Scientist: The target is a bacterial YgiT-type zinc finger protein. Where does our 92-residue minibinder sit?

Colleague: Across target strands, loops and a helical patch. Structures and binding changes here all come from computation, with no lab measurements.

Scientist: The target sequence is MTREYSACYFCGGEVKEQRLAREIWWQGTLHLIEGVPVGVCQQCGQKVILPEVAKVIDKMLVGEVSPDHFVQVPAYQFRDVEPVS

The starting binder is SRLRRELLRLLREALKKYAFHVNVTDKRIAFAFNYESEARMFQRAFRGVGNVEAGPVSLTIDLEAARRESEEAYRRALRKIIRALRELLARN

Folding the sequences together gives this model.
Amino acid sequence: MTREYSACYFCGGEVKEQRLAREIWWQGTLHLIEGVPVGVCQQCGQKVILPEVAKVIDKMLVGEVSPDHFVQVPAYQFRDVEPVS
Amino acid sequence: SRLRRELLRLLREALKKYAFHVNVTDKRIAFAFNYESEARMFQRAFRGVGNVEAGPVSLTIDLEAARRESEEAYRRALRKIIRALRELLARN
Repeated sequence: MTREYSACYFCGGEVKEQRLAREIWWQGTLHLIEGVPVGVCQQCGQKVILPEVAKVIDKMLVGEVSPDHFVQVPAYQFRDVEPVS
Repeated sequence: SRLRRELLRLLREALKKYAFHVNVTDKRIAFAFNYESEARMFQRAFRGVGNVEAGPVSLTIDLEAARRESEEAYRRALRKIIRALRELLARN
């Protein structure tokens, strides 16, 4: 199924679809959604997500779809790093 | 035209302050958020705009109904959206 995109509302440029990852914080947890169809303006780089795509993401977050896998994410506490001397 | 220019200006400013993507057409304005907390803030600010569908990290405003009703209804809808965006930009 091919999605149709209007011209970029901000600059009038052509919008072409790419598959990009999205990181979403929901209920205190980070969710990774891979391969999201995102429209990207070829002129200014503005990204758009169509409402039907946003609804699919909503269903994933509320548990209507099981995760395909889990990823490990390194976590750090912020601290200053000593310069090399 | 004036309302549309102001809407665009406010959306550009909101994109600098908050983490979302927005799709704007003559028929709809659709927000997709990276943070539940910001989705909640927008949903609260957009109360009273009318014809709003909200999800966990989404917010879509349907403008077609107002446009079909009258030019006056369409302008009222845009003014409410502008007010909501101004409220969100005024937050510290």

What does p.Leu8Pro do, in the binder's first helix?

Colleague: Computed binding goes up, making this variant the current lead. Leucine rests against target Tyr9 and Phe10, while proline keeps only Tyr9. Proline usually strains helices, and the contacts don't explain the gain.

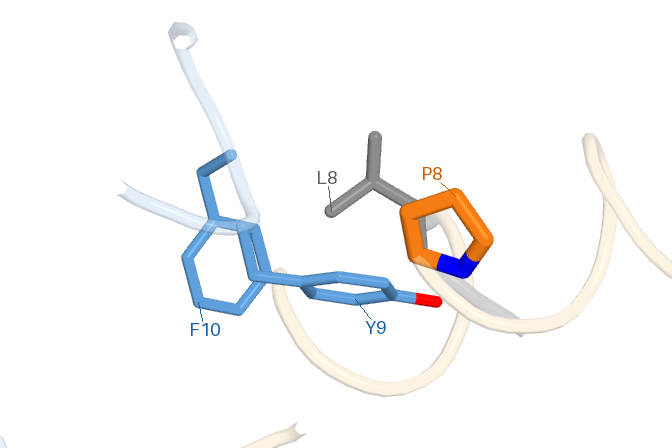
Binder p.Leu8Pro beside target Tyr9 and Phe10, with the old side chain gray, the new orange and the target blue. Here and below, any dashes link polar atoms that lie close in one sampled model; the discussion ignores those that don't recur across predictions.

Scientist: And p.Pro8Phe with p.Arg28Glu?

Colleague: The modelled interface deteriorates, so Pro8 stays. The new residues still meet target Tyr9 and Pro51, respectively, but binder Leu11 and Val22 leave target Phe10. Loosening that hydrophobic cluster may be the cost.

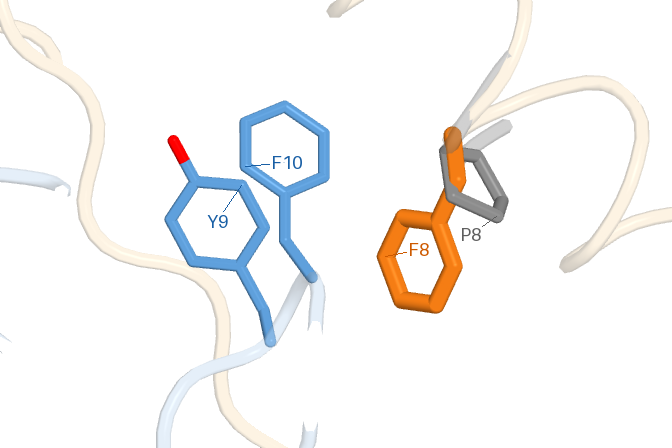
Binder p.Pro8Phe near target Tyr9 and Phe10.

Scientist: What about p.Leu7Gln, p.Pro8Ile, p.Arg28Lys and p.Ala32Leu?

Colleague: They are expected to reduce affinity, and none is kept. Ile8 adds target Phe10, and Leu32 reaches target Ala54 and Ile57. However, Gln7 loses a faint contact, Lys28 only grazes target Pro51, and binder Phe33 loses its backbone hydrogen bond to target Arg22.

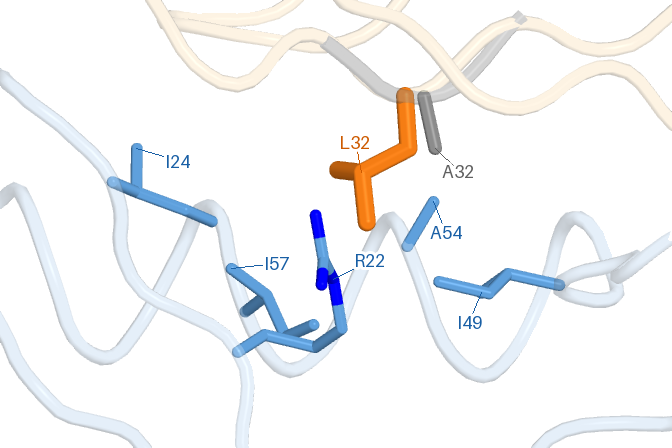
Binder p.Ala32Leu among target Arg22, Ile49, Ala54 and Ile57.

Scientist: How about p.Leu11Lys, p.Val22Arg, p.Asn23Trp and p.Phe33Trp?

Colleague: Computed binding drops steeply, and the variant is discarded. It has no reliable placement. Binder Leu11 and Val22 normally cover target Phe10, so burying charges there is a plausible problem, though the bulky tryptophans could contribute.

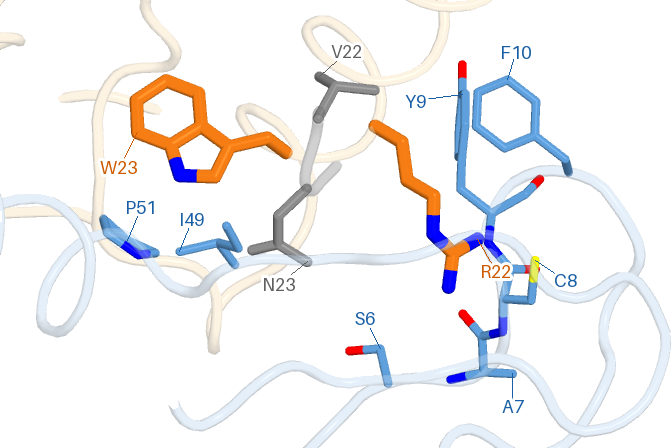
Binder p.Asn23Trp and p.Val22Arg overlaid on the current lead's pose, near target Tyr9, Phe10, Ile49 and Pro51.

Scientist: Then p.Leu11Ile, p.Val22Ile, p.Asn23Met and p.Ala32Ile?

Colleague: The modelled interface deteriorates badly, leaving the current lead in place. Ile11, Met23 and Ile32 add target Tyr9, Pro51 and Ala54, respectively, but Ile22 leaves target Phe10, and binder Val57 loses its backbone bond to target Asp58. Shape may matter as much as hydrophobicity.

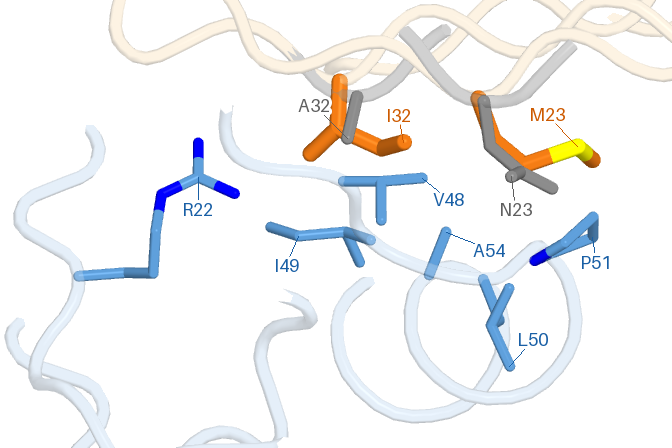
Binder p.Asn23Met and p.Ala32Ile near target Val48, Ile49, Pro51 and Ala54.

Scientist: What happens with p.Val57Tyr and p.Ser58Ala, where a loop enters the fourth strand?

Colleague: A large loss of affinity is expected, so both are dropped. Tyrosine extends to target Trp25 and Trp26, while binder residues 34 to 36 lose their hold on Trp25, suggesting crowding. Alanine also lacks the hydroxyl that bonds binder Ser58 to target Asp58.

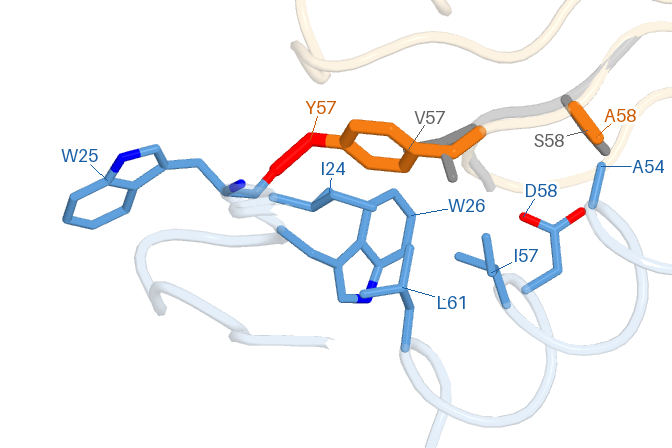
Binder p.Val57Tyr and p.Ser58Ala near target Trp25, Trp26 and Asp58.

Scientist: And p.Leu15Arg with p.Val57Ile?

Colleague: Computed binding holds steady, and the current lead stands. Arginine keeps target Phe10 and hydrogen-bonds to target Gln46. Isoleucine keeps target Ile24 and Leu61 and adds target Ile57. Losing binder Phe33's backbone bond may offset these additions.

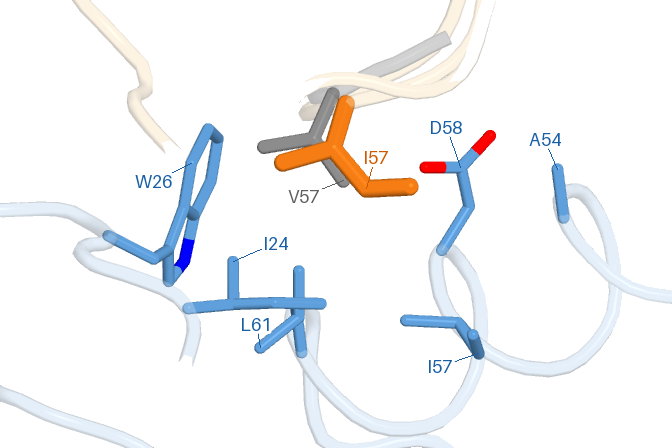
Binder p.Val57Ile among target Ile24, Ile57 and Leu61.

Scientist: What of p.Val22Gln, p.Ala30Asp, p.Phe33Leu and p.Glu36Asp?

Colleague: Computed binding falls sharply, so none carries forward. The pose becomes uncertain. Polar groups replace nonpolar partners of target Phe10 and Pro51, and aspartate shortens the side chain that reaches target Gln27. Any of these could be responsible.

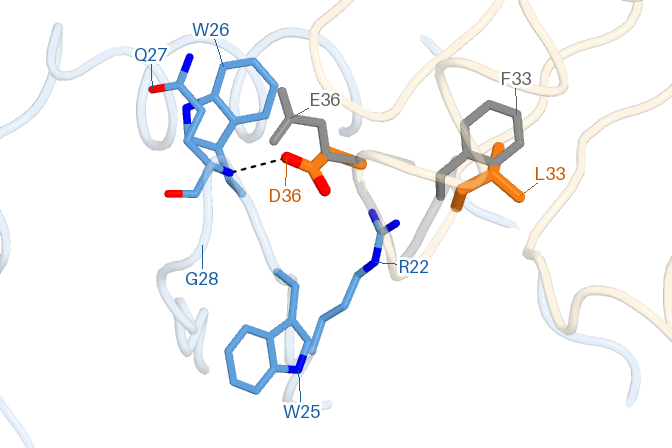
Binder p.Glu36Asp and p.Phe33Leu near target Arg22, Trp25, Trp26 and Gln27.

Scientist: What does p.Glu36Ile do alone, in the second helix?

Colleague: The modelled interface deteriorates greatly, so glutamate stays. Isoleucine still touches target Trp26, but the backbone pairing with target Trp25 and the hydrogen bond to target Gln27's backbone both disappear. Glutamate probably anchors this edge through polar bonds that packing cannot replace.

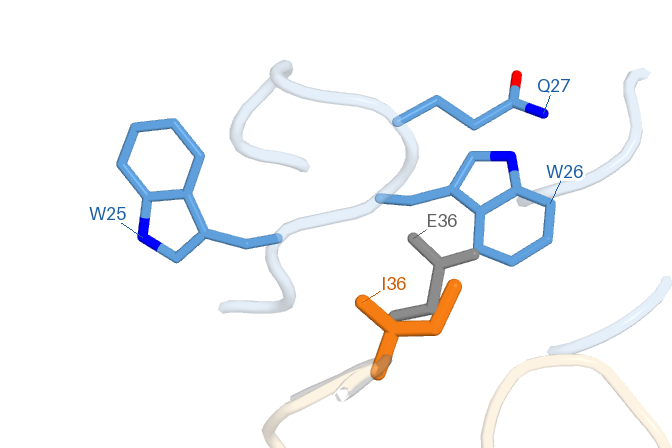
Binder p.Glu36Ile beside target Trp25, Trp26 and Gln27.

Scientist: And p.Asn34Asp with p.Glu36Tyr?

Colleague: This pair is expected to reduce affinity greatly and is set aside. Asp34 turns a hydrogen bond with target Arg22 into a salt bridge, and both residues still pair with target Trp25. Yet Tyr36 loses the bond to target Gln27, again suggesting that it matters.

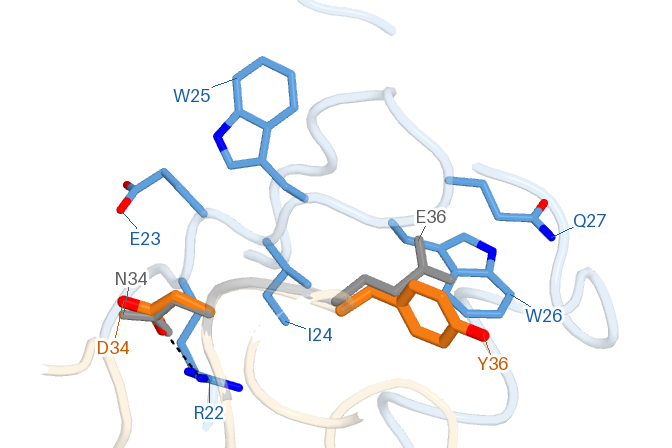
Binder p.Asn34Asp and p.Glu36Tyr near target Arg22, Trp25 and Gln27.

Scientist: How does p.Asn34Ile fare in that loop?

Colleague: Predicted affinity is essentially unchanged, and asparagine is retained. Binder residues 33 and 34 lose their bonds to target Arg22, while backbone pairing with target Trp25 survives. Those Arg22 bonds appear dispensable here.

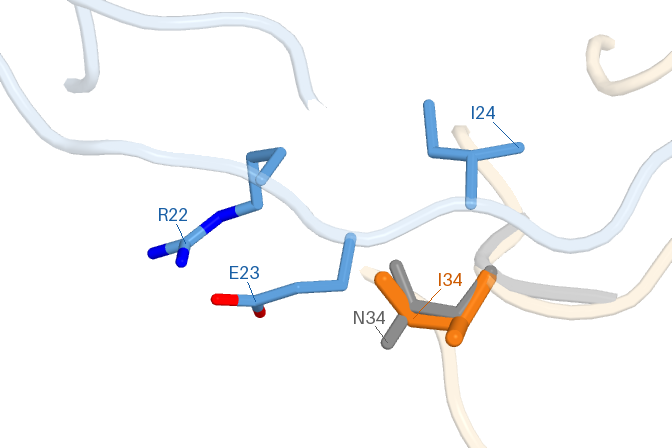
Binder p.Asn34Ile near target Arg22, Glu23 and Ile24.

Scientist: What about p.Leu11Val and p.Pro56Asn?

Colleague: Computed binding goes far down, and neither is adopted. Val11 still touches target Phe10, but binder Val22 no longer does. Asn56 keeps target Trp26 and gains a backbone bond to target Asp58, yet loses proline's packing against Asp58 and target Val62. Proline's rigid ring may suit this loop.

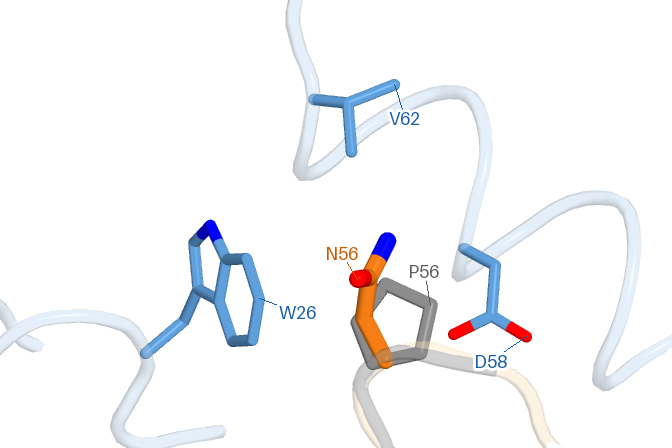
Binder p.Pro56Asn beside target Trp26, Asp58 and Val62.

Scientist: And p.Asn23Ser with p.Glu87Arg?

Colleague: The modelled interface improves, and this becomes the current lead. In the first strand, serine trades packing on target Val48 for light contact along target Val48 to Pro51. Position 87, in the fourth helix, has no stable target contact either way. Serine's smallness may help, but neither mutation is isolated.

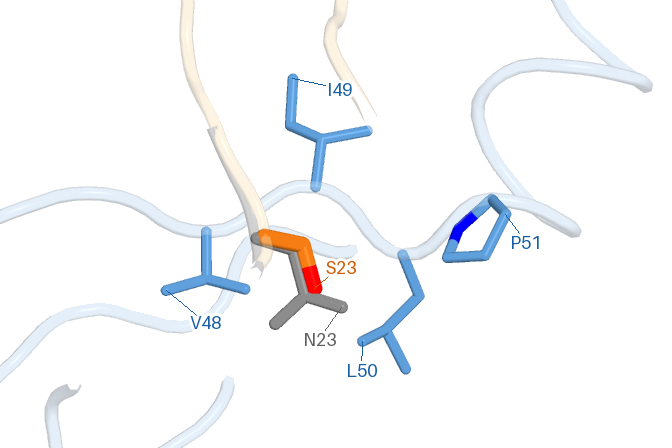
Binder p.Asn23Ser alongside target Val48, Ile49, Leu50 and Pro51.

Scientist: How do p.Pro8Leu, p.Leu15Lys, p.Ser23Ile and p.Ser58Asn do?

Colleague: Predicted affinity falls a long way, so the current lead remains. Leu8 adds target Phe10, Ile23 rests on target Val48, and Asn58 still bonds to target Asp58. But Lys15 abandons target Phe10 for Gln46, and binder Val57 loses its backbone bond. The blame can't be assigned.

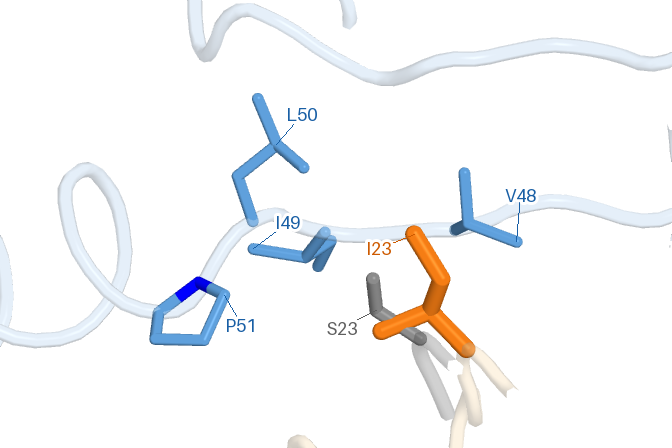
Binder p.Ser23Ile alongside target Val48, Ile49, Leu50 and Pro51.

Scientist: And p.Arg12Trp with p.Glu53Tyr?

Colleague: Computed binding hardly moves, and neither is kept. Tryptophan retains target Phe10 and adds target Gln46, while tyrosine gives up the third strand's salt bridge to target Lys55. The effects may cancel, or both may be small.

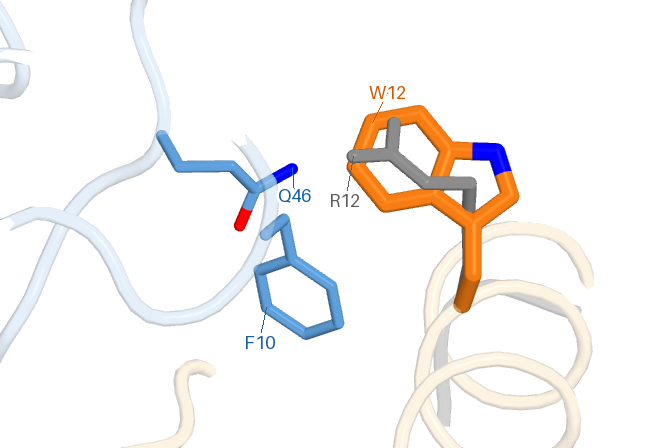
Binder p.Arg12Trp beside target Phe10 and Gln46.

Scientist: What about p.His21Leu, p.Arg28Leu, p.Ala30Val and p.Ala32Gln, in the first two strands?

Colleague: Together they are expected to enhance affinity, and all carry forward. Leu21 keeps target Lys47 and Ile49 and adds Arg22 and Val38. Leu28 and Val30 keep target Pro51, now with fully nonpolar side chains. Gln32 retains target Ile49 and bonds to target Arg22 through backbone and side chain, while binder Ser23 bonds to Ile49's backbone. These gains apparently outweigh losing the target Lys55 salt bridge and the backbone bonds of binder Phe33 and Val57.

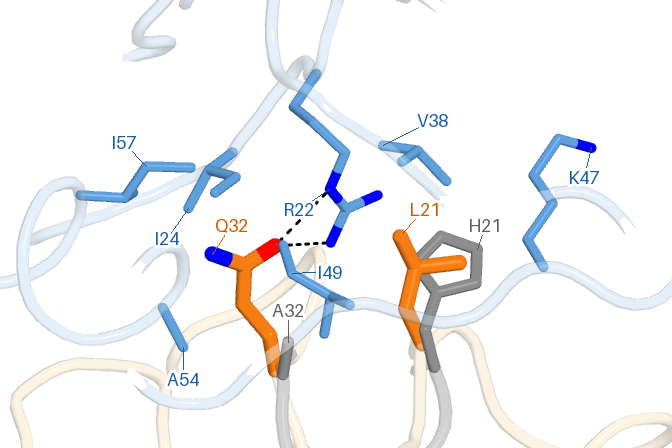
Binder p.His21Leu and p.Ala32Gln among target Arg22, Val38, Lys47 and Ile49.

Scientist: Where does that leave the design?

Colleague: That variant is the overall best, with a confidently modelled interface and far higher computed binding than the start. It combines p.Leu8Pro, p.His21Leu, p.Asn23Ser, p.Arg28Leu, p.Ala30Val, p.Ala32Gln and p.Glu87Arg, giving SRLRRELPRLLREALKKYAFLVSVTDKLIVFQFNYESEARMFQRAFRGVGNVEAGPVSLTIDLEAARRESEEAYRRALRKIIRALRRLLARN

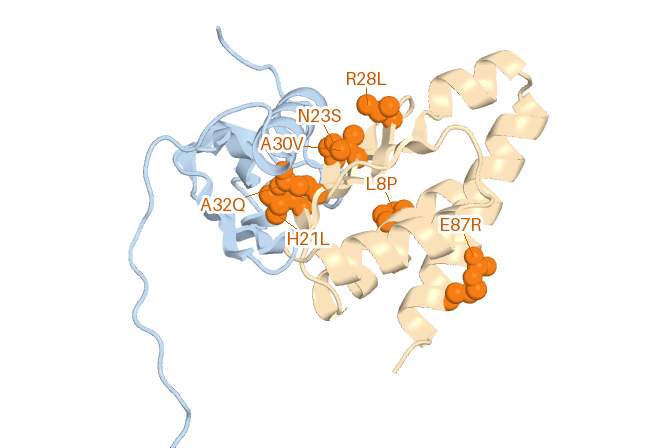
The final complex, with the target pale blue, the binder pale orange and side chains that differ from the start as orange spheres.

Scientist: So what does this target want from a binder?

Colleague: The predictions favor hydrophobic cover for target Tyr9 and Phe10, from binder Pro8, Leu11, Leu15, Val22 and Val24. They favor aliphatic side chains at binder 21, 28 and 30 against target Ile49 and Pro51, with small, polar Ser23 and hydrogen-bonding Gln32 nearby, though these appear only in combinations.

Binder Glu36 has the clearest support, bonding to target Trp25 and Gln27, whereas binder 34 tolerates losing its polar side chain. Binder Pro56 and valine or isoleucine at 57 suit the patch around target Trp26 and Leu61, with binder Ser58 bonding to target Asp58.

The predictions argue against replacing binder Glu36 and, less certainly, against polar groups at binder 11 and 22 or an aromatic at 57. Extra contacts seem a poor trade when they disturb the cluster on target Phe10 or the pairing with target Trp25.